# Substitutions in a minibinder against protein adenylyltransferase

The target is protein adenylyltransferase.

Target sequence: MTSAADIRKTLRKHKPLLRKKFKVRKIGIFGSYVRGEQSKKSDVDILVDFSEPIGWEIVDLKELLEDALGLKVDLVVARALKPRLAAGILKEVVYA

Starting binder sequence: GIEGSRREFDRLLAELRRIAAELIAAIQAGDDELKERKQREFTASLKEIEAFVAKIPNPAFRRALHDEGGKIEADLHAQVRNAKLEQKERRRRQ

Modelled complex:
Amino acid sequence: MTSAADIRKTLRKHKPLLRKKFKVRKIGIFGSYVRGEQSKKSDVDILVDFSEPIGWEIVDLKELLEDALGLKVDLVVARALKPRLAAGILKEVVYA
Amino acid sequence: GIEGSRREFDRLLAELRRIAAELIAAIQAGDDELKERKQREFTASLKEIEAFVAKIPNPAFRRALHDEGGKIEADLHAQVRNAKLEQKERRRRQ
């Protein structure tokens, strides 16, 4: 079963592309994979912060991450989180 | 024409918003099967809009609709993701 460490390693490997093409400033994992509670059906919760506003690129980024990881990805934009949700996520996030 | 393309774009966006609302409702209800179905519909709707805009001949009009669609997509994406996170939080408290 894919571990948080495996996912983190794959994200780290892709960081030059993520920064250059998608303007990703920070990217991390949170949720069930970080807590070791994931199942075979679990989506990977990925927290992303961008250096510039993006639009349709979110769709392409999600697809790229799913292809790279071989897992379904739940892509969360940090700046779009409600404050209460952001606080909890930030306590557990593991950045690549 | 431009007027015809504008009307079709607006129709596609209305459909996207409706599907987003249904998806959020399914998430809040905890109906995972309906959620998965509406997620697939949402993704398909996004791709239909992007493909429609990409085929618009006039470059300035195409760019304007691309930018408008991207902003709306980002907003709906955020709404859906916040709803999913809230539901996950509720389930963990139970």

Nothing here is measured in the laboratory: every structure and every outcome is a computed prediction.

## 1. E50I

Glu50, in the binder's second helix, lies near the similarly charged target Asp60. Per the model, E50I probably leaves recognition of the target about the same, and the starting design remains the incumbent, the best design so far. Ile50 rests against target Trp56, but binder His77 and Glu86 lose their packing with target Ile58 and Lys82, respectively, which may offset any benefit.

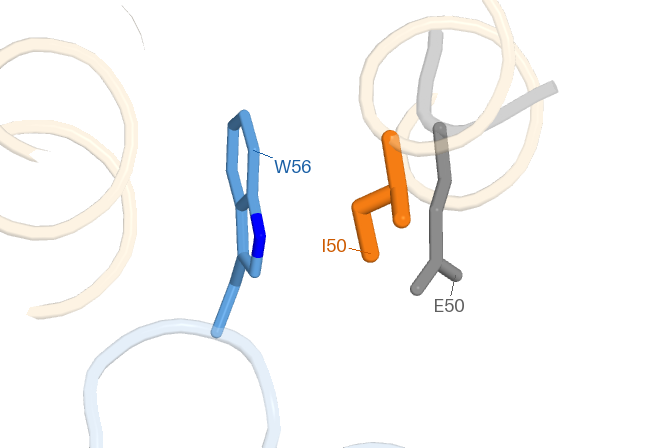
E50I beside target Trp56, with the old side chain in gray, the new one in orange and the target in blue. Each close-up shows one of several predicted models, with close polar atoms joined by dashes; the discussion ignores those that don't recur across predictions.

## 2. L85V

Leu85, in the binder's third helix, sits among target Phe30, Val76, Leu85 and Ile89. The L85V variant is predicted to bind far worse and is set aside. The model cannot place it reliably on the target. Valine is shorter and branches next to the backbone, so it may fail to fill this hydrophobic patch.

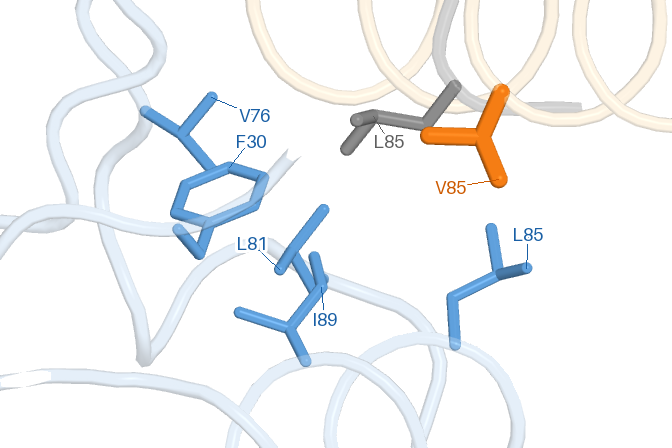
L85V with target Phe30, Val76, Leu85 and Ile89.

## 3. G70T

Binder Gly70, in helix 3, only grazes target Gly55 and Trp56. In the prediction, G70T appears highly detrimental to binding and is not kept. Thr70 presses against target Gly55, while binder His66 loses its backbone hydrogen bond with Trp56. A side chain here probably holds the helix away from the target.

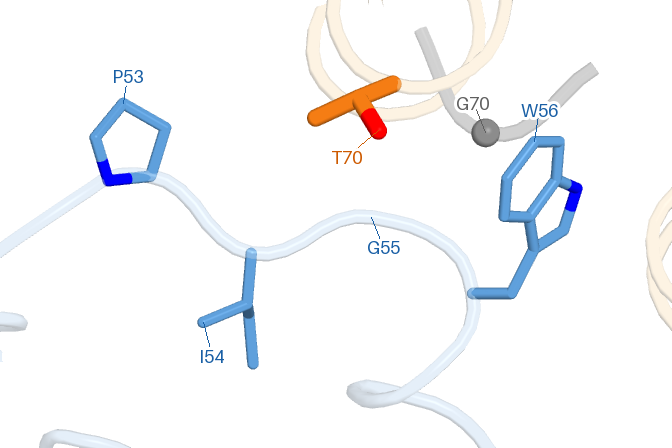
G70T with target Pro53, Ile54, Gly55 and Trp56.

## 4. E73R

Binder Glu73, in helix 3, lies against target Trp56. The modelled effect of E73R on binding is a probable impairment, so the incumbent stands. Arg73 reaches both Trp56 and target Ile58, and binder His77 loses contact with Ile58. The longer side chain may be displacing its neighbor.

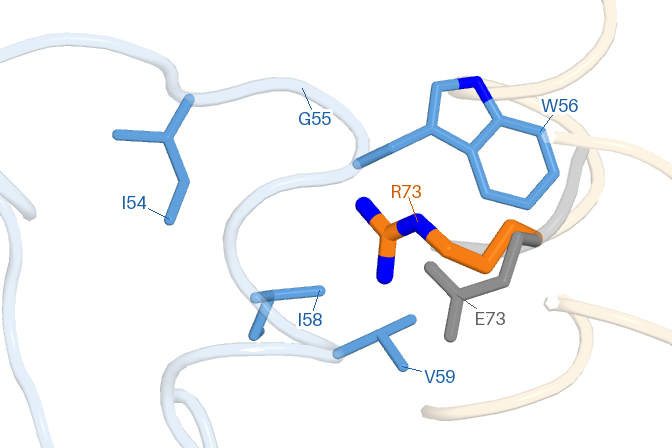
E73R with target Trp56, Ile58 and Val59.

## 5. H66I

Binder His66, in helix 3, meets target Trp56 through both packing and a backbone hydrogen bond. The sequence containing H66I is predicted to bind far more loosely and is dropped. Ile66 makes only faint contact with Trp56, and binder His77 comes away from target Ile58. A branched aliphatic group probably cannot replace the flat, polar histidine ring.

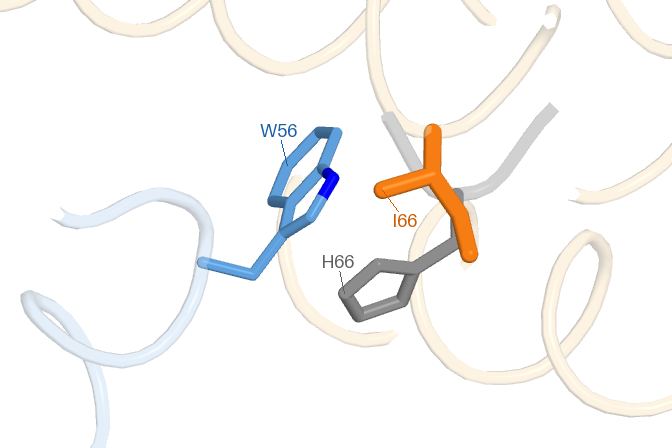
H66I beside target Trp56.

## 6. L85W

This trial puts tryptophan in place of binder Leu85, which contacts target Phe30, Val76, Leu85 and Ile89. There is reason to expect that L85W makes binding much weaker, and leucine stays. No dependable bound structure emerges. Together with L85V, this suggests a site selective for size and shape, where tryptophan is too bulky.

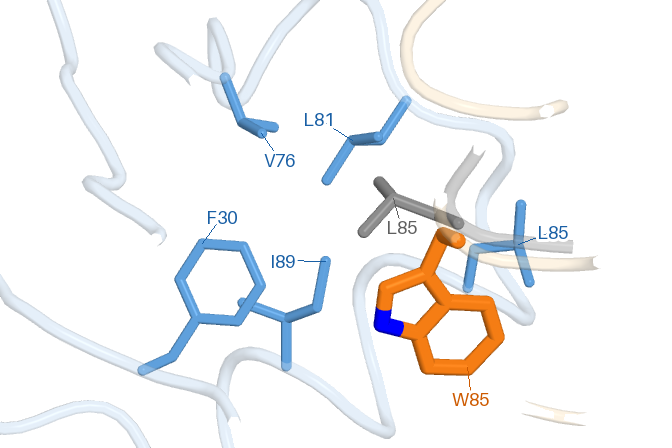
L85W with target Phe30, Val76, Leu85 and Ile89.

## 7. L46A

Binder Leu46, in helix 2, leans on target Trp56. Per the model, L46A probably enhances recognition of the target, and the variant becomes the incumbent. Ala46 only brushes target Trp56 and Val59, but binder Glu73 now reaches Val59. The smaller side chain may relieve crowding and let the surrounding residues settle closer.

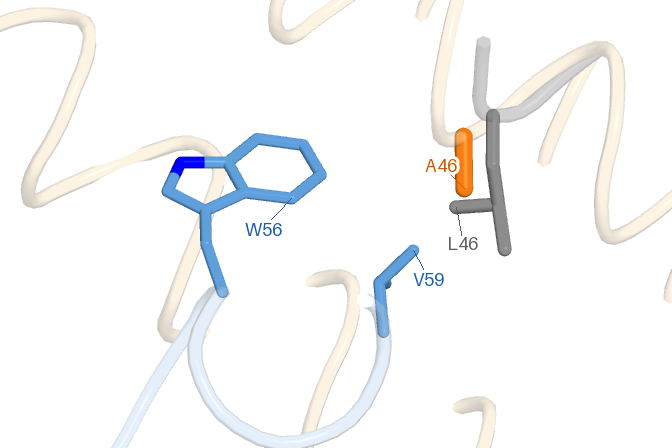
L46A with target Trp56 and Val59.

## 8. N82Q

Binder Asn82, in helix 3, hydrogen-bonds to the backbone of target Ala80 and Lys82 and lies against target Lys82 and Leu85. The N82Q variant is computed to bind far worse than the incumbent and is discarded. Gln82 keeps the packing without the hydrogen bonds, and binder His77 loses its bond to the backbone of target Leu75. The extra methylene probably moves the amide out of register.

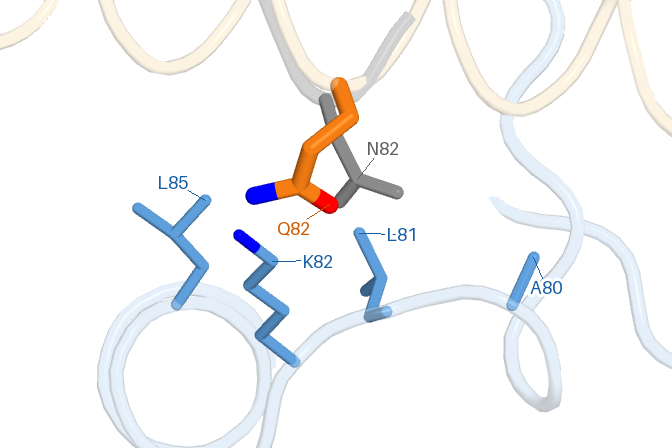
N82Q with target Ala80, Lys82 and Leu85.

## 9. G70L

Leucine replaces binder Gly70, which is in light contact with target Gly55 and Trp56. As modelled, G70L appears severely detrimental to binding, so glycine is retained. The complex is too uncertain for contacts to be read. As with threonine, the likely difficulty is a lack of room for a side chain.

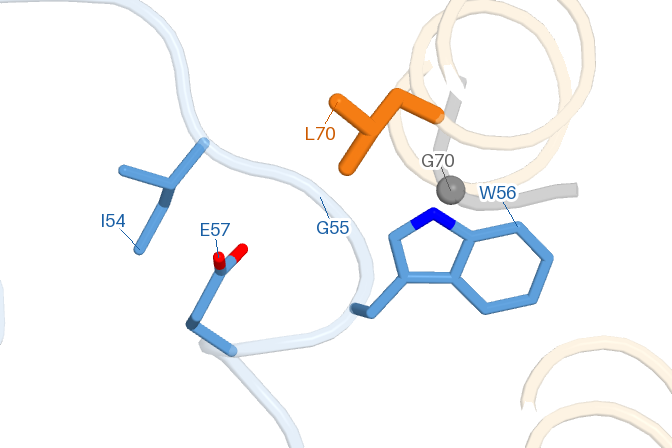
G70L with target Ile54, Gly55, Trp56 and Glu57.

## 10. A78F

Binder Ala78, in helix 3, just reaches target Ala80. For A78F, the prediction is a large impairment of binding, and the incumbent is unchanged. Phe78 contacts target Ile58, Val77 and Ala80, but binder Asn82 loses its hydrogen bond to target Lys82 and its packing with target Leu85. The ring seems to gain its contacts by disturbing more valuable ones.

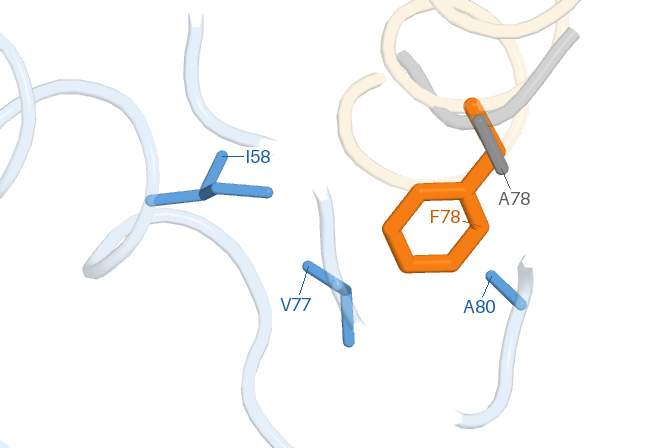
A78F with target Ile58, Val77 and Ala80.

## 11. E86K

Binder Glu86, in helix 3, forms salt bridges with target Lys82 and Arg84 and rests against target Lys82 and Leu85. The sequence containing E86K is expected to bind far more loosely and is not carried forward. Lys86 retains only a glancing contact with target Leu85. Reversing the charge probably turns attraction to this basic patch into repulsion.

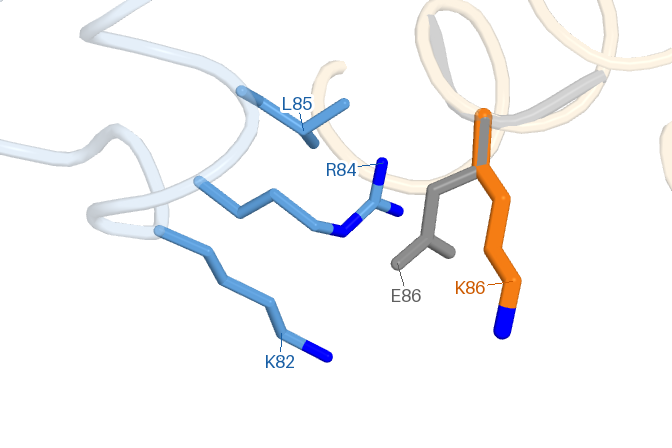
E86K with target Lys82, Arg84 and Leu85.

## 12. K88A

Binder Lys88, in helix 3, forms salt bridges with target Asp45 and Asp74. There is reason to expect that K88A makes binding neither stronger nor weaker, and the incumbent keeps its lysine. Ala88 has no persistent contact with the target. The lost bridges may be worth little, as is common for ion pairs that compete with water.

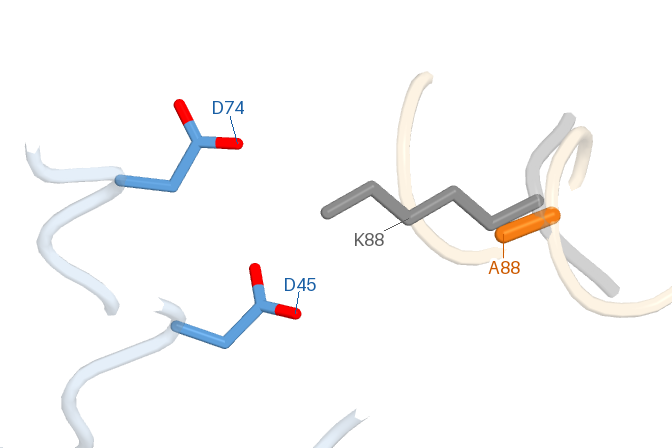
K88A with target Asp45 and Asp74.

## 13. E50I

In the incumbent carrying L46A, binder Glu50 touches target Trp56 and remains near target Asp60. Per the model, E50I probably enhances recognition here, and it joins L46A in the incumbent. Ile50 keeps the Trp56 contact with a nonpolar side chain and removes the like-charge pairing, a plausible source of the gain. The same substitution makes little difference in trial 1, so its benefit seems to depend on Ala46.

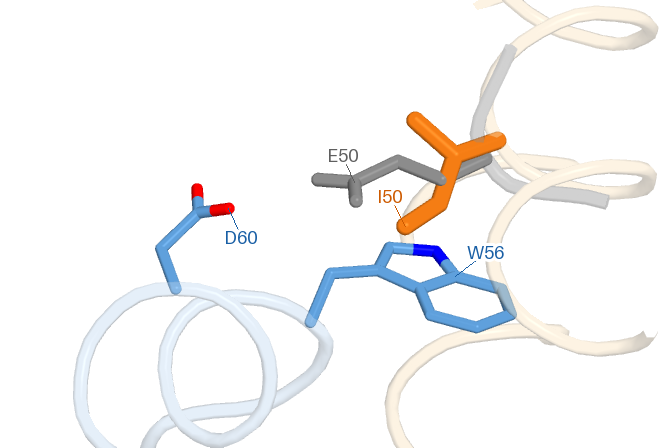
E50I with target Trp56 and Asp60.

## 14. R92K

Binder Arg92, near the end of helix 3, sits close to the positively charged target Arg35. The R92K variant is predicted to bind about equally well and is not adopted. Lys92 leaves a positive charge beside Arg35, which probably explains why little changes.

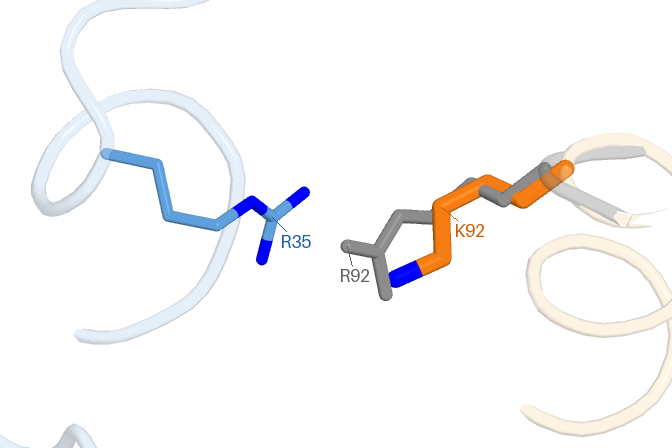
R92K beside target Arg35.

## 15. G69W

Binder Gly69, in helix 3, makes marginal contact with target Trp56. In the model, G69W appears strongly detrimental to binding, and the incumbent stands. The variant has no reliable placement, so contacts cannot explain the result. One possibility is that the added indole takes up space that Trp56 needs.

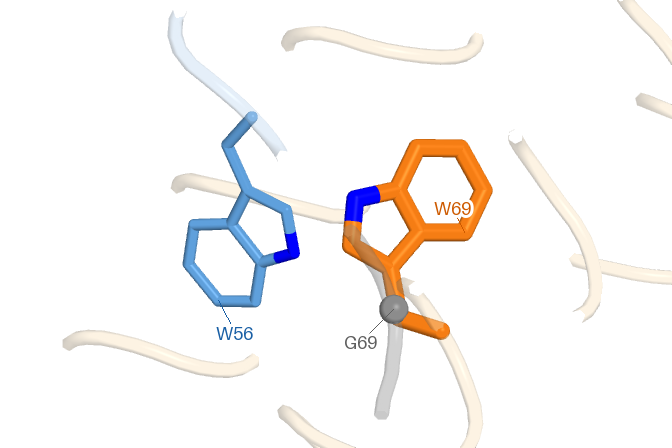
G69W beside target Trp56.

## 16. N82E

Glutamate replaces binder Asn82, the hydrogen-bond partner of the target backbone at Ala80 and Lys82. The computed effect of N82E on binding is a large impairment, so asparagine stays. Glu82 forms a salt bridge with target Lys82, but the backbone bonds disappear, as does the bridge from binder Glu86 to that lysine. A carboxylate cannot donate hydrogen bonds, and the new ion pair seems merely to replace an existing one.

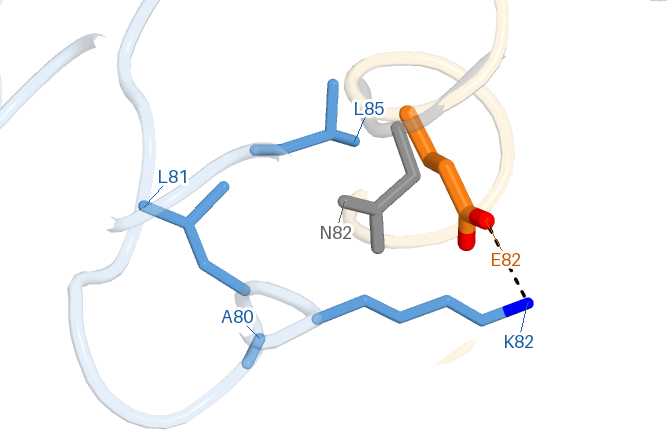
N82E with target Ala80, Lys82 and Leu85.

## 17. N82W

Binder Asn82, which lies against target Lys82 and Leu85 while bonding to the target backbone, is changed to tryptophan. The sequence containing N82W is modelled as binding far more loosely and is set aside. Trp82 contacts target Ala80, Lys82 and Leu85 and keeps a hydrogen bond to Ala80, but not to Lys82. Every replacement tried here loses the Lys82 backbone bond, suggesting that asparagine's exact geometry matters.

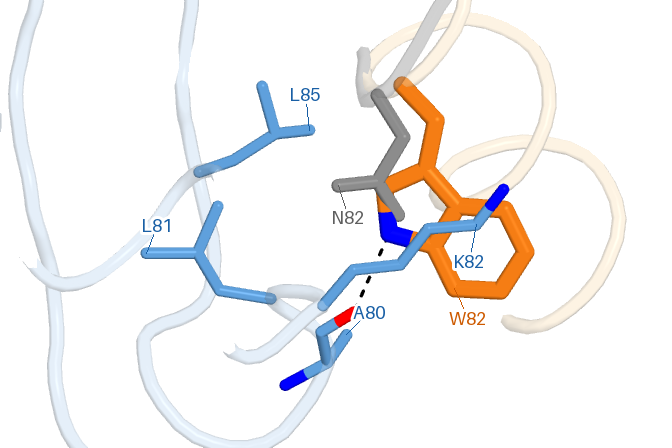
N82W with target Ala80, Lys82 and Leu85.

## 18. R81I

Binder Arg81, in helix 3, forms a salt bridge with target Asp74 and touches target Leu75. There is reason to expect that R81I makes binding stronger, and it is added to the incumbent. Ile81 lies along the target strand at Asp74, Leu75 and Val76. This compact packing apparently outweighs the loss of the arginine's bridge, of another between binder Lys84 and target Asp43, and of contact between binder Leu85 and target Ile89.

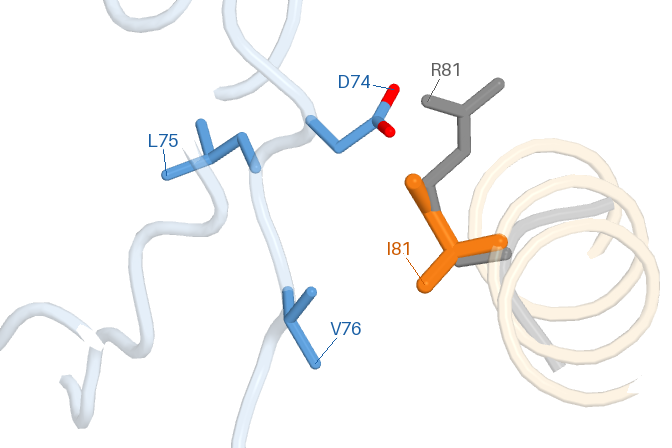
R81I with target Asp74, Leu75 and Val76.

## 19. K88Y

Tyrosine replaces binder Lys88, which pairs with target Asp45 and Asp74. Per the model, K88Y probably impairs recognition of the target, and it is not kept. Tyr88 only skims these aspartates. Since alanine gives up the same salt bridges without evident cost, the bulky ring may be responsible, although Lys88 could also matter more once Arg81 is gone.

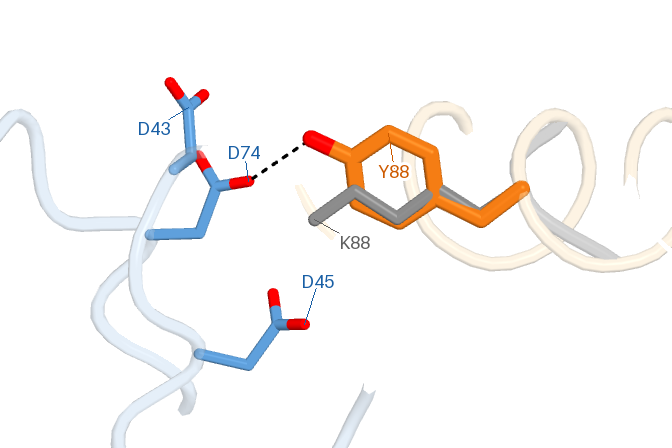
K88Y with target Asp43, Asp45 and Asp74.

## The final design and what the target favors

The best design carries L46A, E50I and R81I. It is predicted to bind far better than the starting design, and its interface is modelled with confidence.

Final binder sequence: GIEGSRREFDRLLAELRRIAAELIAAIQAGDDELKERKQREFTASAKEIIAFVAKIPNPAFRRALHDEGGKIEADLHAQVINAKLEQKERRRRQ

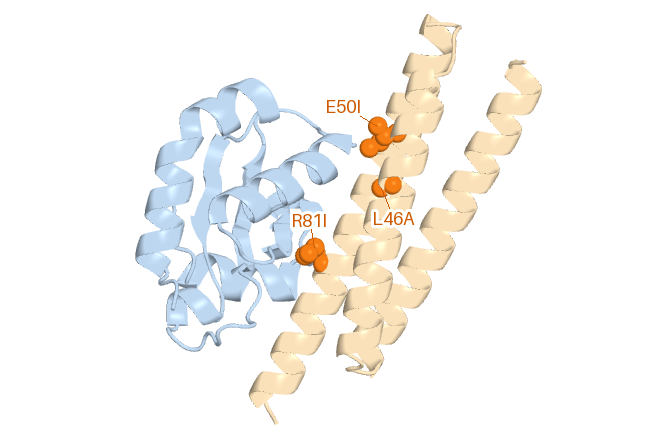
The whole final complex, with the target in pale blue, the binder in pale orange and the side chains changed by L46A, E50I and R81I as orange spheres.

Around target Trp56, the predictions favor a close, uncrowded fit. The binder does best with His66 for its ring and hydrogen bonding, glutamate over arginine at 73, a small alanine at 46 and, alongside that alanine, a nonpolar isoleucine at 50. Positions 69 and 70 are best left as glycine, since every side chain tried there carries a large predicted penalty.

Further along helix 3, the predictions favor alanine over phenylalanine at binder position 78, isoleucine at 81 against the target strand, and asparagine at 82 to bond with the target backbone. They also favor leucine at 85 to fit the hydrophobic patch and an acidic side chain at 86 facing target Lys82 and Arg84. Binder positions 88 and 92 appear more tolerant, accepting alanine and lysine respectively in the backgrounds tested, although tyrosine at 88 is disfavored. The changes to avoid, by these predictions, are adding bulk where the helix runs close to the target, reshaping binder Asn82 or Leu85, and reversing the charge of binder Glu86.